Researcher: The target is a phospholipase D-like domain-containing protein from Methanomicrobiales.

Target sequence: MNSDIIPVATGDKWIGYGVRSSSSVIRNLILDAKKEVVLTAYILTNQEIVSQIKQALDRGISVIVYMYIDRNPNSFQITKAVTRLYDLKEEYPYLKIIEVRNVLLHAKVIISDGHSIYCGSANLSNTALESNYELGFLVRDGNTAGKMCDLLQKLEDT

Starting minibinder: MTRLERMLAEALRRRREQGGKMSRHERRVLASKIQAAQLLVAIQTDDPNAAQYLDGREAFKDDV

Structure prediction before any mutation:
Amino acid sequence: MNSDIIPVATGDKWIGYGVRSSSSVIRNLILDAKKEVVLTAYILTNQEIVSQIKQALDRGISVIVYMYIDRNPNSFQITKAVTRLYDLKEEYPYLKIIEVRNVLLHAKVIISDGHSIYCGSANLSNTALESNYELGFLVRDGNTAGKMCDLLQKLEDT
Amino acid sequence: MTRLERMLAEALRRRREQGGKMSRHERRVLASKIQAAQLLVAIQTDDPNAAQYLDGREAFKDDV
């Protein structure tokens, strides 16, 4: 359905054109979830996202994170935000972190309740969510969301 | 042709016709938008190769 696709952006030149804020859309997908959140993380440095995940976990929401792990490790991948996320895994059994090593998982996807999808250019970083020029889509379609979740699950089998 | 397919076609045309005049960041963002649209279209059309659009190896190698 064409009405199920909403443009999403970071950057002030998009304000007033029926475009949603990337940070607002992502926050709402996580904080308004009633059952589950599934997301990919290529770059995760934004600590507010981890706080939002914790708030969802405190409400009993299942969270699955597909985390890109560079085969050539350096200190960039081990940020405070990533460390906090792994600490939460020890406390919340319904937080699952899937380490993805064989695919350069650059896709930026967040799926809420098997129905609402963010897909776009914004990494989970302060600059991408607050000040960079970024573009994406918010899609509200359960069939598409379910198929996206099924696709991401194939990353577990490799 | 769905709206998403038309948006993808337009984005591909823009990259082809105007990409040489864009900044590196503008090209990266357009490439990300194209990949997001390709992924969504592939999923909605049951493309057996949809997983290729999760991978950034070629399209985004300069971002790593």
């Amino acid at each position: 359905m064409n009405s199920d696709i909403i443009p999403v952006a970071t950057g002030d030149k998009w304000i007033g054109y029926g475009v949603r804020s990337s940070s607002s859309v992502i926050r709402n997908l996580i904080l308004d979830a009633k059952k589950e959140v599934v997301l990919t993380a290529y770059i995760l440095t934004n600590q507010e996202i981890v706080s939002q995940i914790k708030q969802a976990l405190d409400r009993g929401i299942s969270v699955i994170v597909y985390m890109y792990i560079d085969r050539n490790p350096n200190s960039f991948q081990i940020t405070k935000a990533v460390t906090r996320l792994y600490d939460l895994k020890e406390e919340y059994p319904y937080l699952k972190i899937i380490e993805v090593r064989n695919v350069l998982l650059h896709a930026k996807v967040i799926i809420s309740d098997g129905h609402s999808i963010y897909c776009g250019s914004a990494n989970l970083s302060n600059t991408a969510l607050e000040s960079n020029y970024e573009l994406g889509f918010l899609v509200r379609d359960g069939n598409t969301a379910g198929k996206m979740c099924d696709l991401l699950q194939k990353l577990e089998d490799t | 042709m769905t709206r998403l397919e038309r948006m993808l076609a337009e984005a591909l045309r823009r990259r082809r016709e105007q990409g040489g005049k864009m900044s590196r960041h503008e090209r990266r963002v357009l490439a990300s938008k194209i990949q997001a649209a390709q992924l969504l279209v592939a999923i909605q059309t049951d493309d057996p190769n949809a997983a290729q659009y999760l991978d950034g190896r070629e399209a985004f190698k300069d971002d790593v």

Modeller: Every structure and binding outcome here is a computational prediction, and none comes from an assay.

Researcher: With the starting binder as the template, what comes of L39I in helix 2 together with F60R in helix 4?

Modeller: That design scores below the template. Binder Ile39 lies against target Met148, as the leucine does. Arg60 keeps the phenylalanine's contact with target His106, reaches Leu104 and hydrogen-bonds to Tyr42. However, binder Leu54 loses its backbone hydrogen bond with target Ala107. That loss may outweigh the gains, but neither edit can be blamed alone.

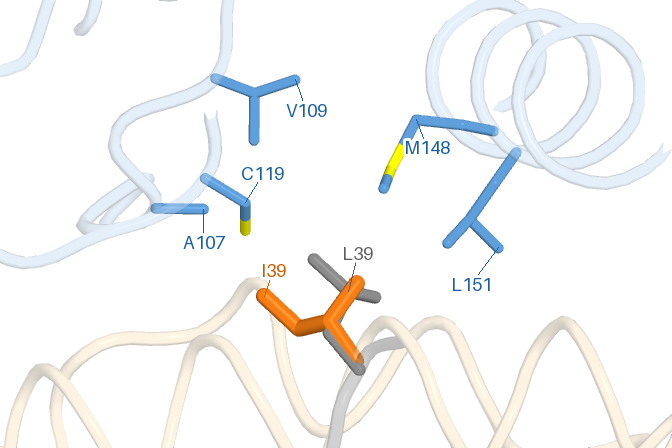
L39I, with the old side chain gray, the new one orange, and target residues including Cys119, Met148 and Leu151 blue. These views use one predicted model apiece and draw its polar contacts as dashes; the text goes by what most predictions agree on, which may be fewer bonds.

Researcher: What about M7S in helix 1?

Modeller: It is expected to hurt. Binder Met7 rests on target Phe137, which the short, polar serine hardly reaches. Losing that nonpolar cover probably costs more than the contacts gained elsewhere repay.

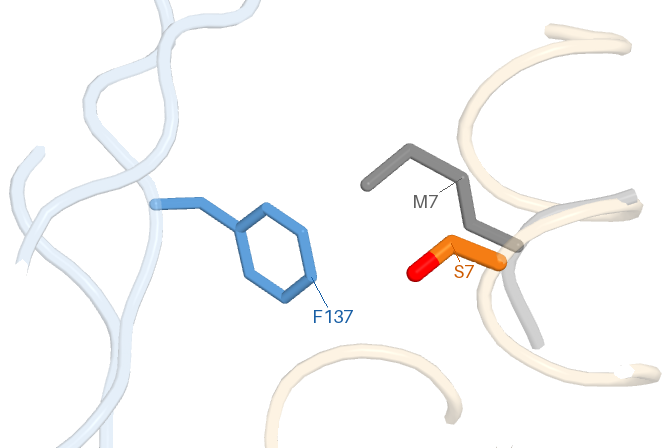
M7S beside target Phe137.

Researcher: How does A36Y, in the middle of helix 2, fare?

Modeller: It underperforms in silico. Binder Ala36 sits against target Cys119 and Phe137. Tyrosine keeps both, adds Ala107 and Gly120, and hydrogen-bonds to the target backbone at Lys108 and Gly120. Yet binder Lys33 leaves target Leu135, and binder Leu54 loses its backbone bond with target Ala107. The large ring may wedge neighbouring parts of the interface apart.

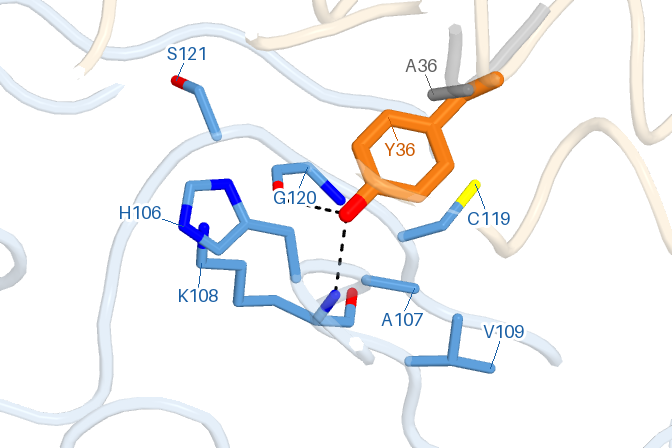
A36Y among target Ala107, Lys108, Cys119 and Gly120.

Researcher: And V29Y in helix 2 with G56N in helix 4?

Modeller: The design scores about level with the template, so neither edit is kept. Binder Tyr29 retains the valine's contacts with target Tyr133, Glu134 and Leu135, and adds packing and a hydrogen bond with Trp14. Asn56 trades the glycine's backbone bond with target Leu104 for a hydrogen bond to His106. Binder His25 also loses its bond to the backbone of target Tyr133, so gains and losses may cancel.

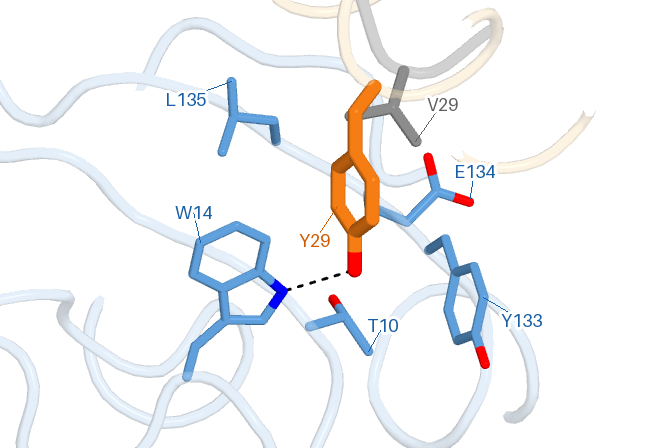
V29Y near target Trp14, Tyr133, Glu134 and Leu135, with the old binder laid onto the new pose.

Researcher: What happens with L4Q in helix 1 and D63E in the tail?

Modeller: The modelled interface deteriorates sharply, and the binder cannot be placed reliably. In the template, Leu4 nestles against target Ile5 and Phe137, while Asp63 only grazes target Tyr42 and His106. Putting polar glutamine on a hydrophobic patch is a plausible cause, though the tail edit may contribute.

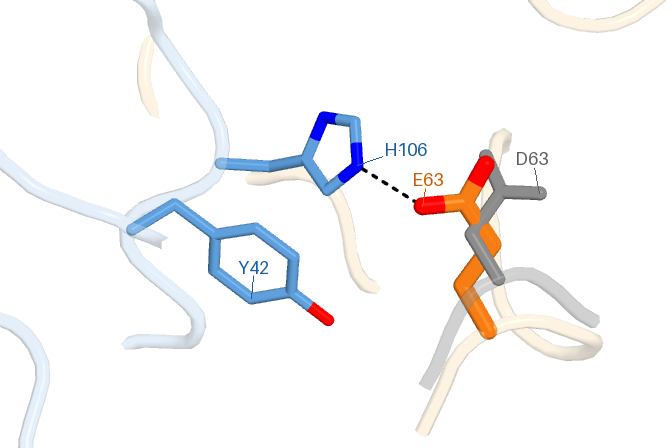
D63E with target Tyr42 and His106.

Researcher: Suppose helix 2 takes both A37K and L39I?

Modeller: The pair is predicted to weaken binding greatly, leaving no dependable pose. Binder Ala37 normally touches target Phe137, and Leu39 touches target Met148. The earlier design containing L39I still docks, which points toward the long, charged lysine fitting poorly against the aromatic ring. Its effect is not isolated, however.

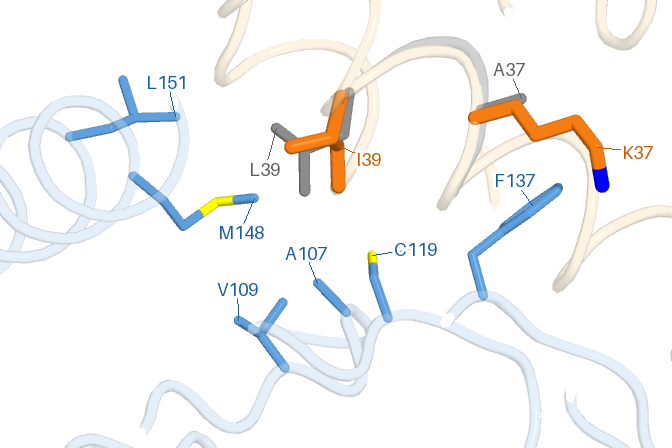
L39I and A37K laid onto the earlier pose, near target Phe137, Met148 and Leu151.

Researcher: What does L40F do, on the same helix?

Modeller: It scores far below the template. Binder Leu40 fits against target Cys119, Phe137 and Val139. Phenylalanine keeps these and also reaches Ile117, Thr144 and Met148, so the contacts alone don't explain the drop. The rigid ring may be too bulky for a site that suits leucine.

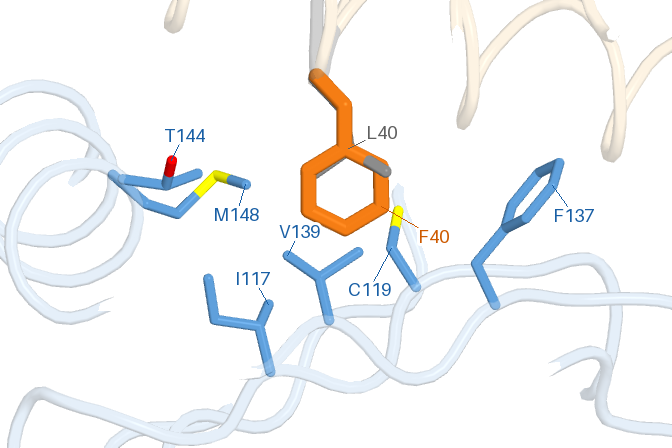
L40F surrounded by target Ile117, Cys119, Phe137, Val139, Thr144 and Met148.

Researcher: How about R28L in helix 2 plus A50M in helix 3?

Modeller: This design underperforms badly in silico, with no trustworthy placement. Leucine cannot make the salt bridge from binder Arg28 to target Glu134, and methionine adds bulk where binder Ala50 meets target Leu151. Lost charge pairing, crowding or both could be responsible.

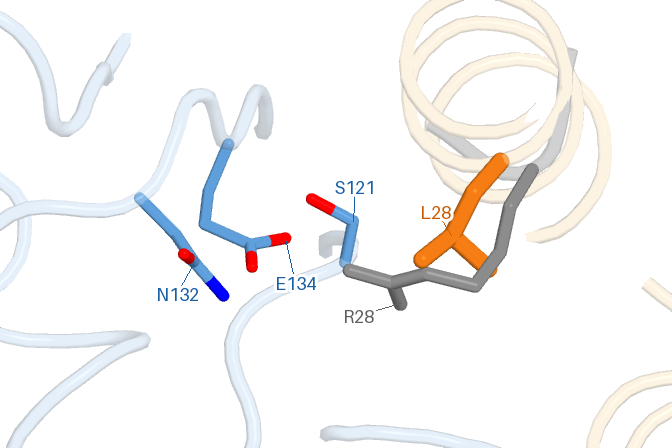
R28L laid onto the earlier pose, beside target Ser121, Asn132 and Glu134.

Researcher: And D55P with G56R, where a loop enters helix 4?

Modeller: Together they are expected to hurt a great deal, and the binding mode becomes uncertain. In the template, Asp55 touches target Val103, and Gly56 pairs its backbone with target Leu104. Proline restricts the backbone and arginine needs far more room than glycine, so the pair may distort this turn.

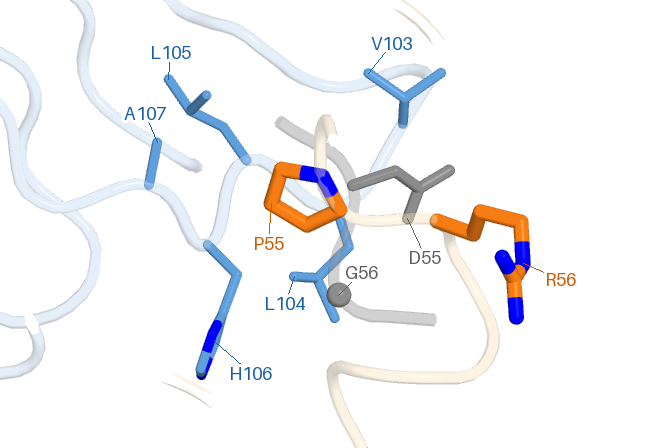
D55P and G56R along the target stretch from Val103 to Ala107.

Researcher: What is the effect of D63N alone, in the tail?

Modeller: The design scores below the template. Binder Asp63 has only glancing contact with target Tyr42 and His106, and asparagine makes no lasting contact. The negative charge might matter at a distance, but these contacts offer little explanation.

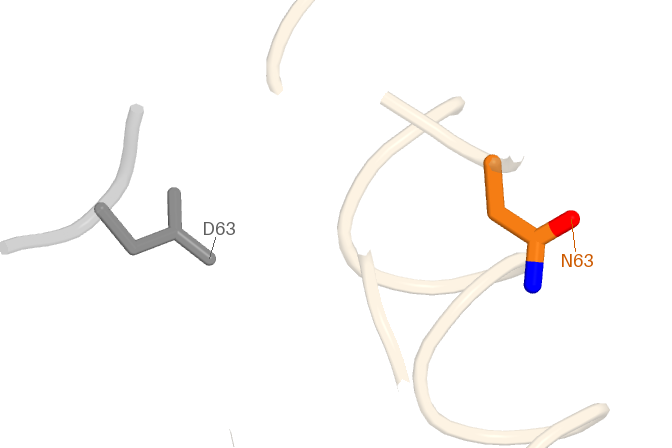
D63N, with the old binder laid onto the new pose and no target residue close enough to draw.

Researcher: What about R57P in helix 4 and V64P at the chain's end?

Modeller: Predicted binding is essentially unchanged, and the template stays. Binder Arg57 skims target Leu104, whereas Pro57 skims His106, and Pro64 gives up the valine's faint contact with target Tyr42. The backbone bond between binder Gly56 and target Leu104 disappears too, suggesting that it is dispensable.

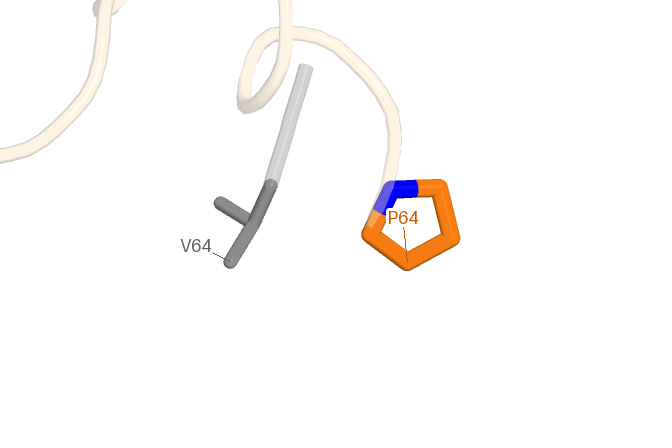
V64P, with the old binder laid onto the new pose and no target residue within drawing range.

Researcher: How do K33R in helix 2 and L54S in helix 3 fare?

Modeller: The modelled interface deteriorates severely, and no convincing pose emerges. Binder Lys33 ordinarily lies across target Leu135 and Phe137, while Leu54 tucks against target Leu151, Leu152 and Leu155. Serine cannot fill that leucine cluster, making it the likelier cause, though arginine may share the blame.

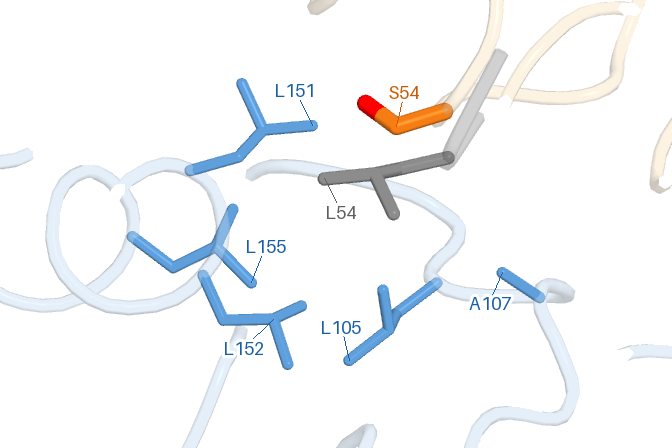
L54S laid onto the earlier pose, facing target Ala107, Leu151, Leu152 and Leu155.

Researcher: And A51G in helix 3 combined with F60A in helix 4?

Modeller: They are predicted to weaken binding substantially, with the binder's position unresolved. Alanine removes the ring that binder Phe60 sets against target His106. Binder Ala51 only brushes target Leu151, but glycine could loosen its helix. The two effects cannot be separated here.

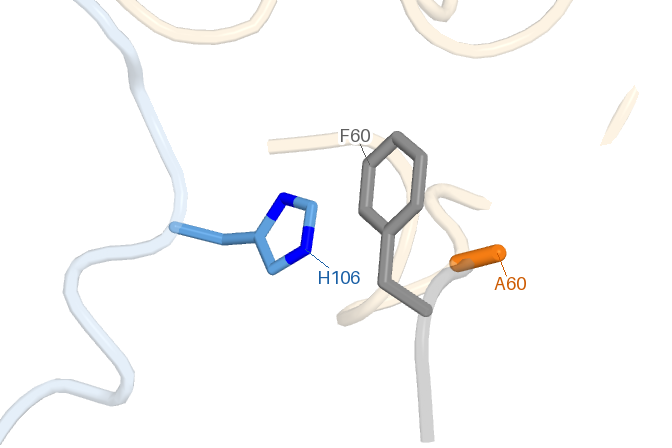
F60A laid onto the earlier pose, next to target His106.

Researcher: What does S32D do in helix 2?

Modeller: It is predicted to strengthen binding, and this design becomes the template. Binder Asp32 keeps the serine's contact with target Ser121 and adds a salt bridge to Lys108. The gain probably comes from pairing that positive charge with little added bulk.

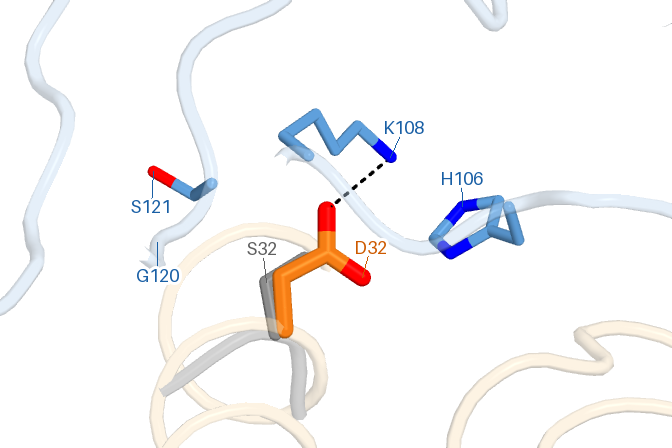
S32D near target His106, Lys108, Gly120 and Ser121.

Researcher: On that template, what about R28H, one helical turn away?

Modeller: It scores about the same and is not carried forward. Binder Arg28 forms a salt bridge with target Glu134 and bonds to the Ser121 backbone, but it also sits near the positive Lys108. Histidine holds no steady contact. Relief from that repulsion may offset the losses, as may new hydrogen bonds from binder Asp32 to target His106 and binder Gln44 to target Ser3.

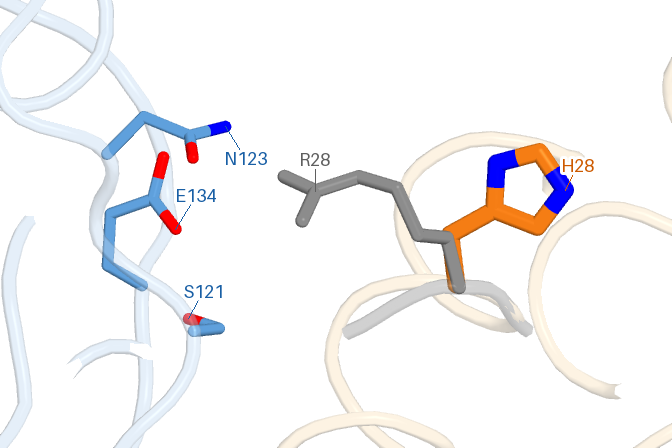
R28H with target Ser121, Asn123 and Glu134.

Researcher: What comes of K33Y in helix 2 with A51K in helix 3?

Modeller: The modelled interface improves, and both edits join S32D in the template. Binder Tyr33 keeps the lysine's contacts with target Leu135 and Phe137 and extends to Ile15 and Gly136. Lys51 leans on target Leu151, which alanine scarcely reaches, and binder Arg14 now meets target Trp14. Fuller cover of nonpolar surface probably helps, although neither edit can take sole credit.

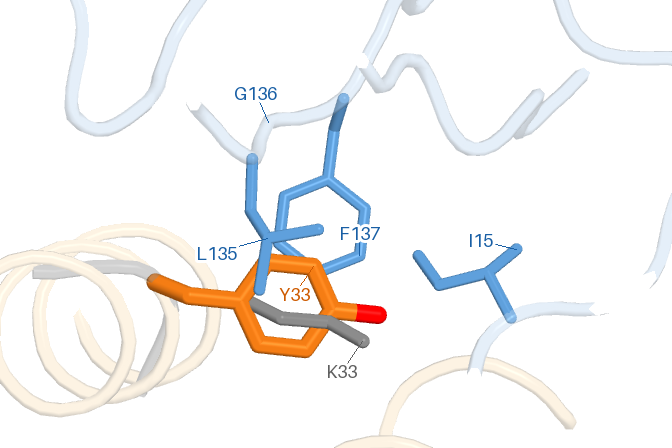
K33Y against target Ile15, Leu135, Gly136 and Phe137.

Researcher: And G56A in helix 4?

Modeller: It makes no appreciable difference in silico, so the template keeps glycine. Binder Ala56 preserves the backbone bond with target Leu104 and adds packing against Leu104 and His106. A methyl group seems to fit without offering an advantage.

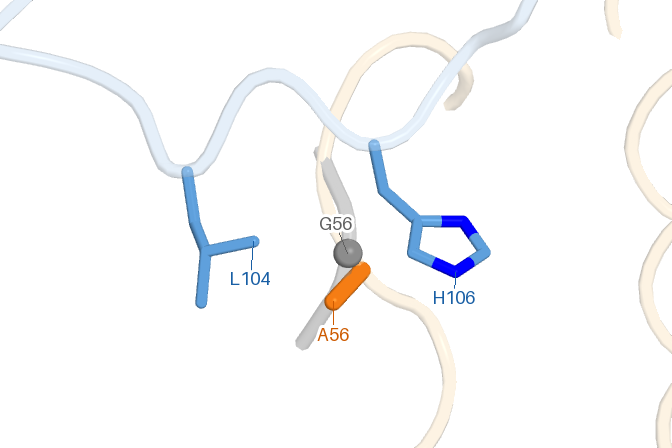
G56A beside target Leu104 and His106.

Researcher: Which design is best overall?

Modeller: The one carrying S32D, K33Y and A51K. It scores far above the starting binder, and its interface is predicted with confidence.

Final sequence: MTRLERMLAEALRRRREQGGKMSRHERRVLADYIQAAQLLVAIQTDDPNAKQYLDGREAFKDDV

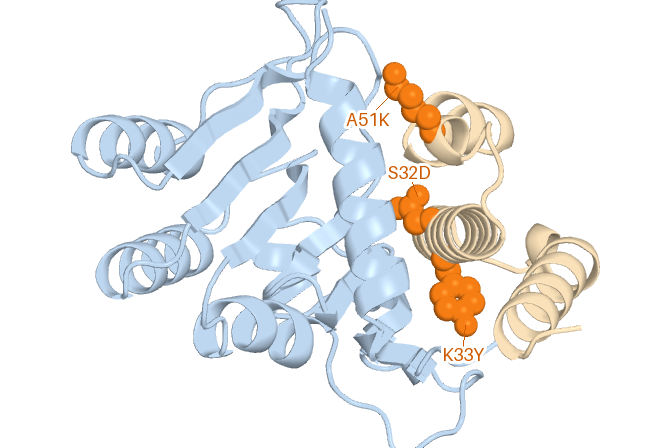
The whole final complex, with the target pale blue, the binder pale orange, and the side chains changed by S32D, K33Y and A51K as orange spheres.

Researcher: So what does this target want from a binder?

Modeller: The predictions favor close-fitting, largely nonpolar cover over two patches. Binder Leu4, Met7, Tyr33, Ala36, Ala37 and Leu40 surround target Phe137. Binder Leu39, Ile43, Ala50, Lys51 and Leu54 line the target helix bearing Met148 and Leu151, with Leu54 also bonding to the backbone of target His106 and Ala107.

Single edits give the clearest guidance. They favor an acidic binder residue at 32 facing target Lys108, methionine over serine at 7, alanine over tyrosine at 36, leucine over phenylalanine at 40, and aspartate over asparagine at 63. Paired edits suggest, less firmly, an aromatic ring at 33, a longer side chain at 51, and keeping Leu4, Ala37, Leu54 and Phe60. Binder position 28 tolerates histidine, and 56 tolerates alanine.

The predictions argue against putting polar side chains in place of the hydrophobic anchors, combining proline and arginine at binder positions 55 and 56, and placing large rings at 36 or 40, even where they add contacts.